User: The target is the bulb-type lectin domain-containing protein from Pilimelia terevasa: MPKGNTLNAGDSIHAVLVGDRDAHFELKMQSDGNLVFRSYLNNGQNYVCWSIGAKGSGARAVYQNDGNFVVYVGNAAKWASDTAGKGGNSVSIDYSDTWYPGTDLWVGDTRINRGCRVP

The starting minibinder, our first reference, is: QHLVRYIRRKDGSYIFENPKDIRRLAEAYGVERPEDLEELKKKYPIHYEYARDALIRYLKEREKARQ

Co-folded model of the target and the binder:
Amino acid sequence: MPKGNTLNAGDSIHAVLVGDRDAHFELKMQSDGNLVFRSYLNNGQNYVCWSIGAKGSGARAVYQNDGNFVVYVGNAAKWASDTAGKGGNSVSIDYSDTWYPGTDLWVGDTRINRGCRVP
Amino acid sequence: QHLVRYIRRKDGSYIFENPKDIRRLAEAYGVERPEDLEELKKKYPIHYEYARDALIRYLKEREKARQ
């Protein structure tokens, strides 16, 4: 997701490893204001790899042009990645260097979570 | 081995990082016709849940192009 984009409540970023095991990875802006990075097996089992905790109804996650990734409820910043000026141009889910099948969560060039996997 | 990336909006809209990746998902999951979605639902229920609306849209656009 490039800079200047928003995940509104109920929006999500997905990455699907197609081929061996077909693992699914998701970053979701939940309606309770929790931003949650999950893995899913094809049978519906899921694993929370990383989250910020519920921040309040109607939250949105904004990838700002300054490079910060911020969760707002109304005009109040409830959580930030603290990545302003740290480089990169995408909030992304990419191949893990640690696990297969596994992914890492990135805000630009800053790794937020490492080794999100399915068992 | 391919990592397909997309954004899913609450309104059911999809934005694939590569627009052709919906075809790759359909091929990987054996979805050529609408009836194949039931087999996908049985075999890969979580992938069906997240990709169903995109696959339905893909199949409809494909059917229009044949007419």

Reply: All structures and outcomes here are computed predictions, untested by experiment.

User: The first design makes L3Y and R8N in the binder's first strand. L3 rests against target A15, L17, D94 and Y95, and R8 pairs backbones with target S12. What is the expected affinity change?

Reply: A large decrease, and the model cannot place the binder reliably. Tyrosine may be too bulky for the leucine's site, but either mutation could be responsible.

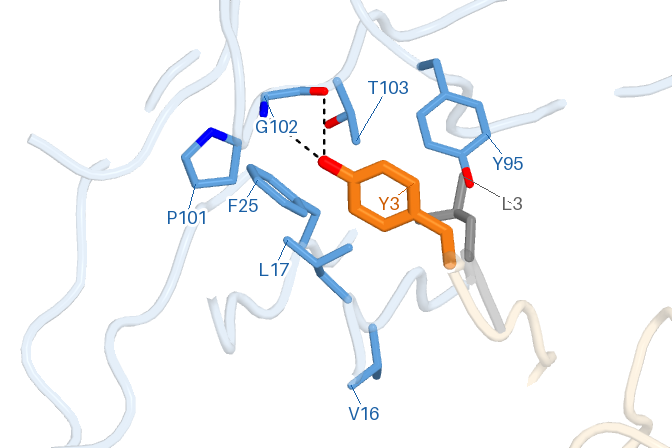
L3Y is shown near target V16, L17 and Y95, with the old side chain gray, the new one orange and target residues blue. Here and below, any dashes link polar atoms that lie close in one sampled model; a bond that most other predictions lack is treated as absent in the text.

User: Next are L3G and K10T. Loop residue K10 touches target G10 and hydrogen-bonds through its backbone to target D11. I'm worried these might wreck binding. Should I be?

Reply: Yes, binding is predicted to worsen. T10 adds a hydrogen bond to target D11, but G3 keeps only the backbone bond to target Y95. Losing the leucine's hydrophobic packing is the likely cost.

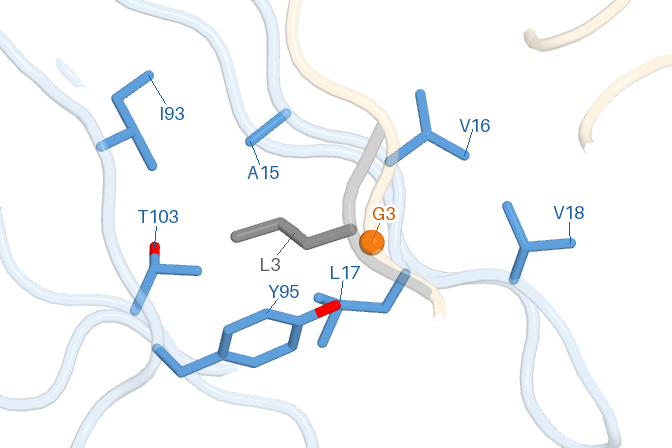
L3G is shown with target A15, L17 and Y95.

User: Consider I7P, R8Q and I46K. I7 contacts target M1, R8 pairs with target S12, and I46, in the third helix, leans on target Y40. Does this design lose affinity?

Reply: Yes, a great deal is predicted to be lost, and no dependable complex emerges. Proline lacks a backbone NH and tends to disrupt strands, making it a suspect, though the other mutations may contribute.

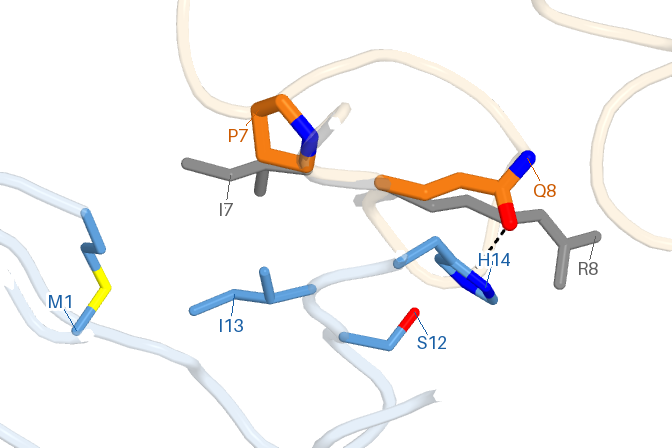
R8Q and I7P are shown with target M1, S12, I13 and H14.

User: What about Q1K, P45N and Y50R? Q1 touches target Y100, and P45 grazes target N42. Y50, in the third helix, contacts target H14 and E26 and hydrogen-bonds to E26 and Y40. Will the target be bound less tightly?

Reply: Yes, less tightly, the model predicts. K1 and N45 make only glancing contacts. R50 lies against target H24 and Y40 without the tyrosine's hydrogen bonds, while binder Y44 and I46 lose their packing. Removing the ring may unsettle this helix on the target.

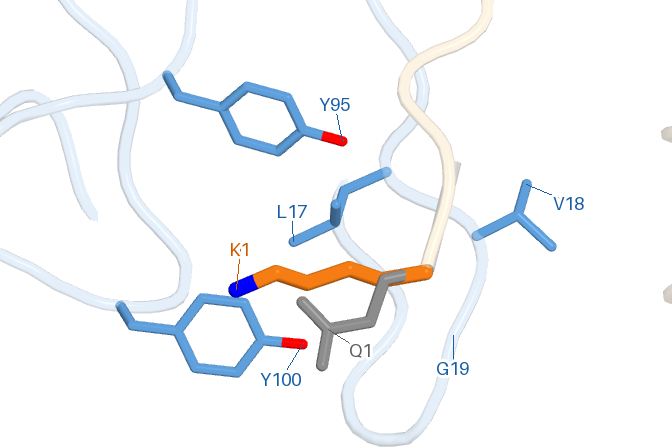
Q1K is shown with target L17, V18, Y95 and Y100.

User: Now V4F, Y6L and I46H. V4 pairs backbones with target V16, Y6 both pairs with and rests against target H14, and I46 meets target Y40. Does this design retain less affinity than the reference?

Reply: Yes, far less is predicted, with no trustworthy binding geometry. Phenylalanine could crowd the paired strands, and leucine removes a ring beside target H14, but the three effects cannot be separated.

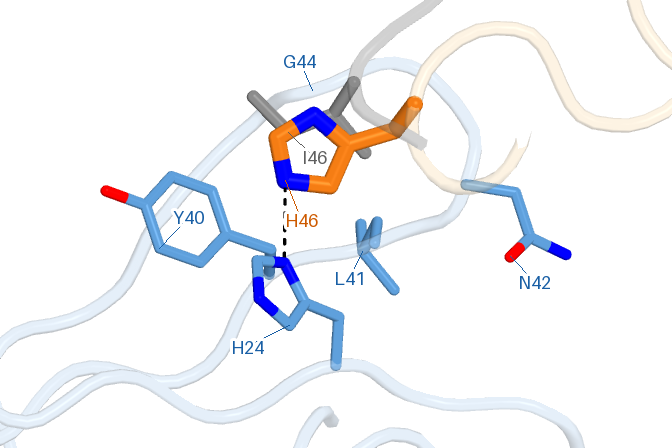
I46H is shown with target H24, Y40, N42 and G44.

User: Take Q1M, L3I and K10S. Q1 touches target Y100, L3 sits among target A15, L17, D94 and Y95, and K10 meets target G10 and D11. Would these likely compromise the binder's hold?

Reply: Unlikely; the predicted hold tightens, and this becomes the reference. Binder M1 reaches target D20 as well as Y100. I3 keeps the leucine's packing partners, though the backbone bond to target Y95 is absent here, and S10 keeps the lysine's contacts. Isoleucine's preference for strands and methionine's nonpolar reach may both help.

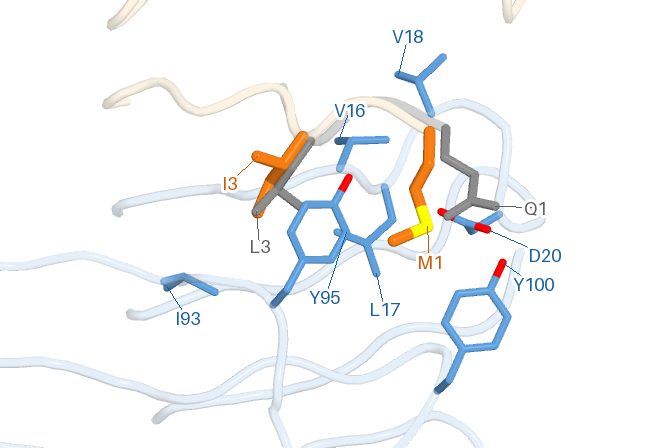
L3I and Q1M are shown with target L17, D20, Y95 and Y100.

User: On that reference, try V4I and Y50F. V4 pairs with target V16. Y50 now contacts target H14, H24 and Y40, hydrogen-bonding to Y40. What affinity change is expected?

Reply: An increase, so both mutations carry forward into the new reference. I4 keeps the pairing and gains contact with target V18, plausibly through its extra carbon. F50 gives up the hydrogen bond but nestles among target H14, H24, E26 and Y40, suggesting that the ring matters more than the hydroxyl. Binder M1 loses target D20.

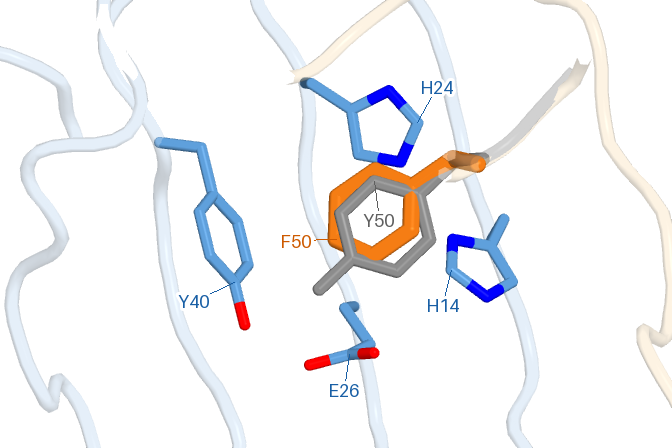
Y50F is shown with target H14, H24, E26 and Y40.

User: Next come R5A, D21E and A28L. R5 forms a salt bridge with target D94 and a hydrogen bond to the backbone of target I93. In the first helix, D21 has no consistent partner and A28 touches target V18. Should I worry about binding?

Reply: Yes, it is predicted to worsen sharply. A5 loses both polar links, L28 only brushes target V16, and E21 still has no regular partner. Binder H2 gains packing against target V18, while I3 loses the backbone bond to target Y95 that it has in the reference. These contacts alone cannot assign the blame.

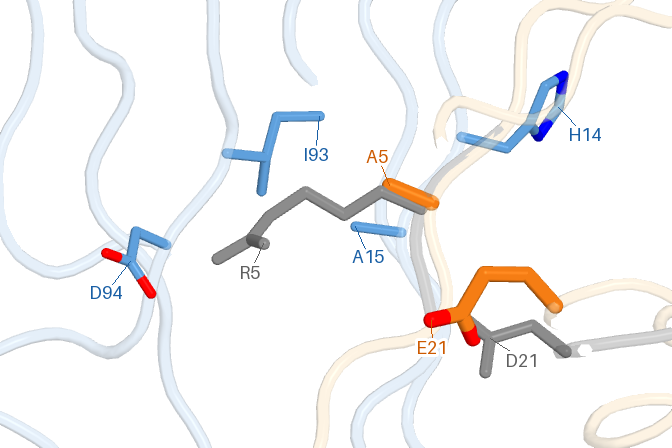
R5A and D21E are displayed, along with target H14, A15, I93 and D94.

User: Does a design with just R5A and A28L, replacing the same two residues, lose affinity?

Reply: No, predicted affinity is roughly preserved, and the reference stays. A5 again lacks the polar links, and L28 now contacts target D22. The salt bridge therefore seems dispensable, at least alongside A28L. The comparison implicates D21E in the previous drop, although the contacts don't explain why.

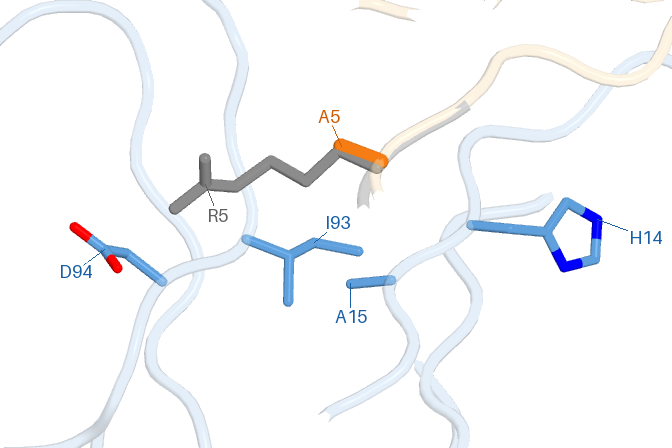
R5A is shown with target H14, A15, I93 and D94.

User: Now R9K, Y29F and F50H. R9 bonds to the backbone of target T6 and forms a salt bridge with target D11. Y29, in the first helix, skims target V16 and H24, and F50 sits among target H14, H24, E26 and Y40. Will binding be less tight?

Reply: Yes, it is modelled as less tight. K9 preserves the arginine's contacts, and F29 settles against target V16 and D22. H50 hydrogen-bonds to target H24 but loses E26. Its smaller, more polar ring may fill that site less well.

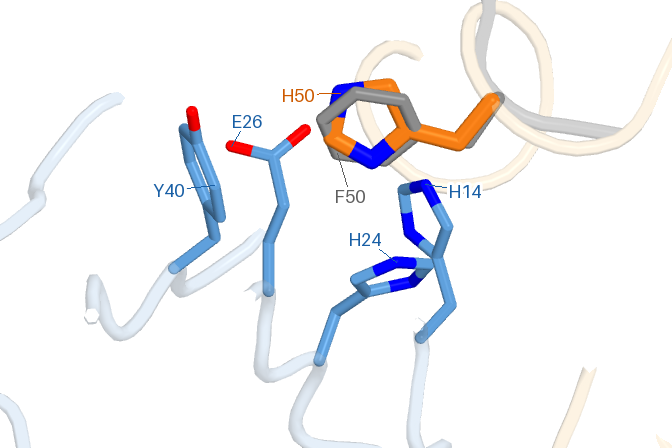
F50H is shown with target H14, H24, E26 and Y40.

User: Consider I3Q, R5E and F50I. I3 lies against target A15, L17, D94 and Y95, R5 bridges to target D94, and F50 contacts target H14, H24, E26 and Y40. Does this design retain less affinity than the reference?

Reply: Yes, much less is expected, and the binder's placement becomes uncertain. Glutamine makes a hydrophobic contact polar, glutamate could repel target D94, and isoleucine removes the ring. Any of these might contribute.

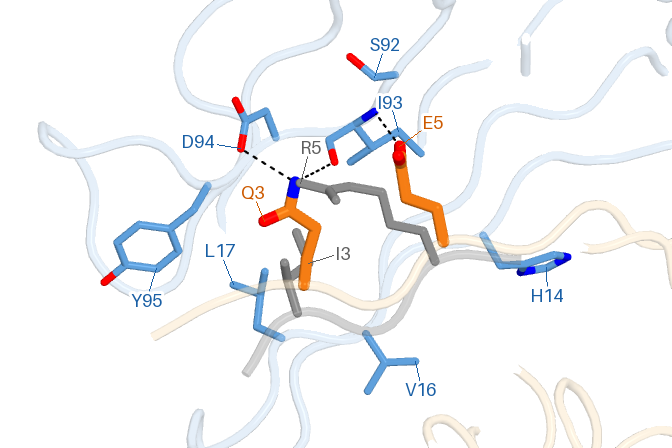
I3Q and R5E are shown with target L17, I93, D94 and Y95.

User: Would I4L, I46E and H47A likely compromise the hold? I4 meets target V16 and V18. I46 contacts target Y40, N42 and G44, while H47 touches target D22 and hydrogen-bonds to target N42.

Reply: Yes, severely, according to the prediction. L4 and E46 keep the old partners, but A47 is left with a faint touch on target N42. Losing the histidine's contacts and pressing a charge against target Y40 are both plausible costs.

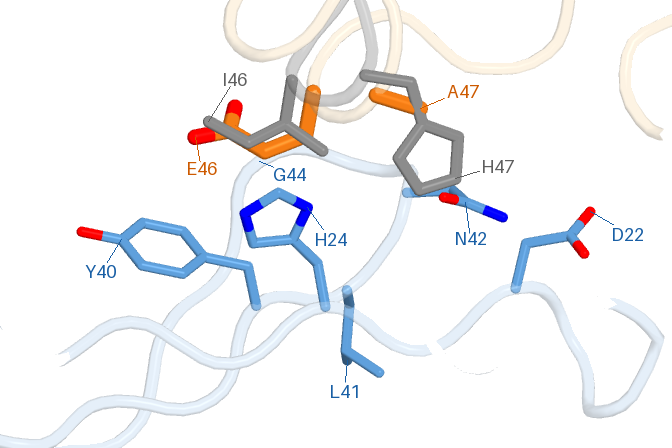
I46E and H47A are shown with target D22, Y40, N42 and G44.

User: Next are R5N, R8N and L25W. R5 links to target I93 and D94. R8 pairs with target S12 and now also lies along target H14. L25, in the first helix, touches target V16. What is the expected affinity change?

Reply: A decrease. N5 keeps the bond to target I93 without the salt bridge, N8 keeps its pairing but loses target H14, and W25 still meets target V16. Elsewhere, some contacts form and others vanish, including binder A28 with target V18. Since losing the salt bridge was tolerated earlier, the shorter residue 8 or bulky tryptophan seems the likelier cause.

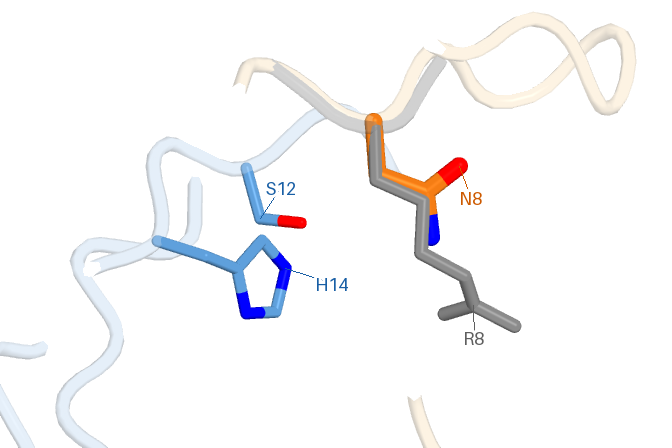
R8N is shown with target S12 and H14.

User: I'm worried about binding with R8D, R9K and I46E. R8 contacts target S12 and H14, R9 engages target T6 and D11, and I46 touches target Y40, N42 and G44. Should I be?

Reply: Yes, a steep decline is predicted. K9 keeps its contacts, but D8 loses target H14 and E46 loses target N42. Two added acids may also be unwelcome on a face bearing target D11, D22 and E26.

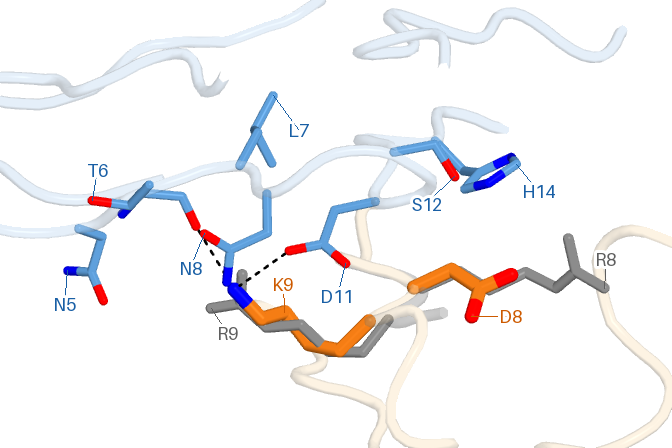
R9K and R8D are shown with target T6, D11, S12 and H14.

User: Does a design with Y6D, I7T and R8L lose affinity? Y6 and R8 pair with target H14 and S12 respectively, both resting against H14, and I7 touches target M1.

Reply: Yes, the computed loss is large, and no convincing arrangement is found. Both side chains flanking target H14 change at once, and aspartate is a poor strand former, so the pairing may give way.

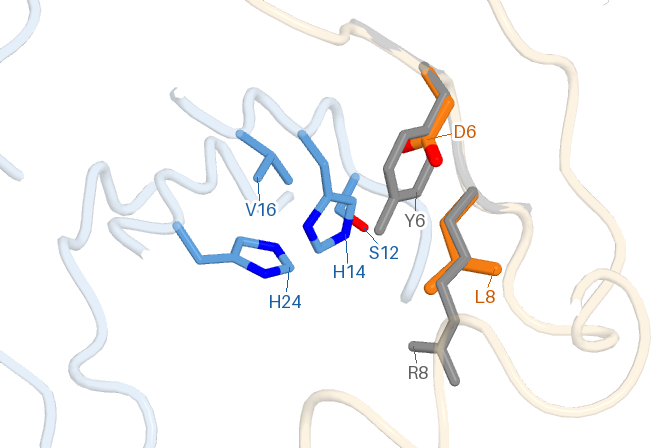
Y6D and R8L are shown with target S12, H14, V16 and H24.

User: Take H2Y and F50T. H2 pairs backbones with target V18, and F50 contacts target H14, H24, E26 and Y40. Will the target be bound less tightly?

Reply: Yes, less tightly in the prediction. Y2 keeps the pairing and adds packing against target V18, which binder I4 loses. T50 reaches only target H14 and H24, and is probably too small to replace the ring.

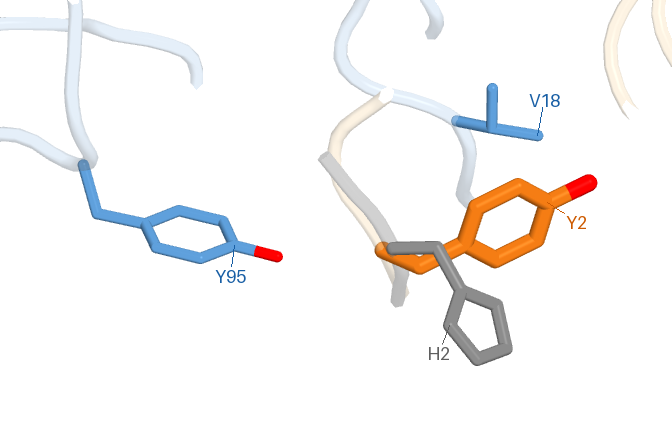
H2Y is shown with target V18 and Y95.

User: Which design is best overall, and what does this target want?

Reply: The best carries Q1M, L3I, V4I, K10S and Y50F, and is predicted to bind far better than the start, with a confidently modelled interface: MHIIRYIRRSDGSYIFENPKDIRRLAEAYGVERPEDLEELKKKYPIHYEFARDALIRYLKEREKARQ

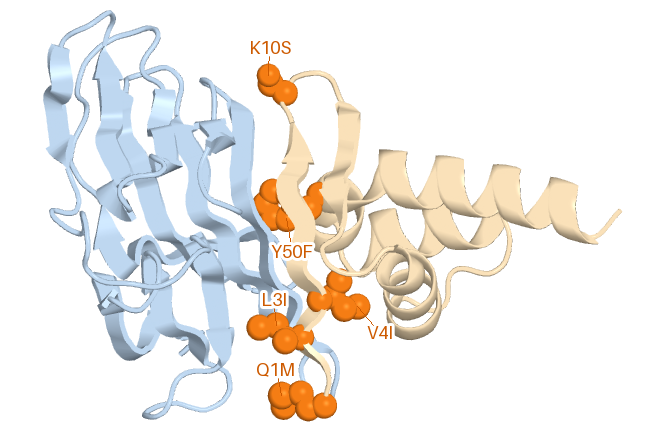
The final complex shows the target in pale blue, the binder in pale orange and the side chains that differ from the start as orange spheres.

The predictions favor an intact binder strand whose residues 2, 4, 6 and 8 pair with target V18, V16, H14 and S12. They favor isoleucine at 3, against target A15, L17, D94 and Y95, and at 4, beside target V18. The best design also has methionine at 1 near target Y95 and Y100, a ring at 6 and arginine at 8 against target H14, and a positive residue at 9 and serine at 10 by target D11. Arginine at 5 appears replaceable.

In the third helix, they favor phenylalanine at 50 among target H14, H24, E26 and Y40, hydrophobic I46 against target Y40, and H47 bonding to target N42.

They disfavor proline or acids in the strand, glycine, glutamine or tyrosine at 3, charges at 46, smaller or charged replacements at 50, and D21E. Because mutations came in groups, most of these preferences are inferences from combinations.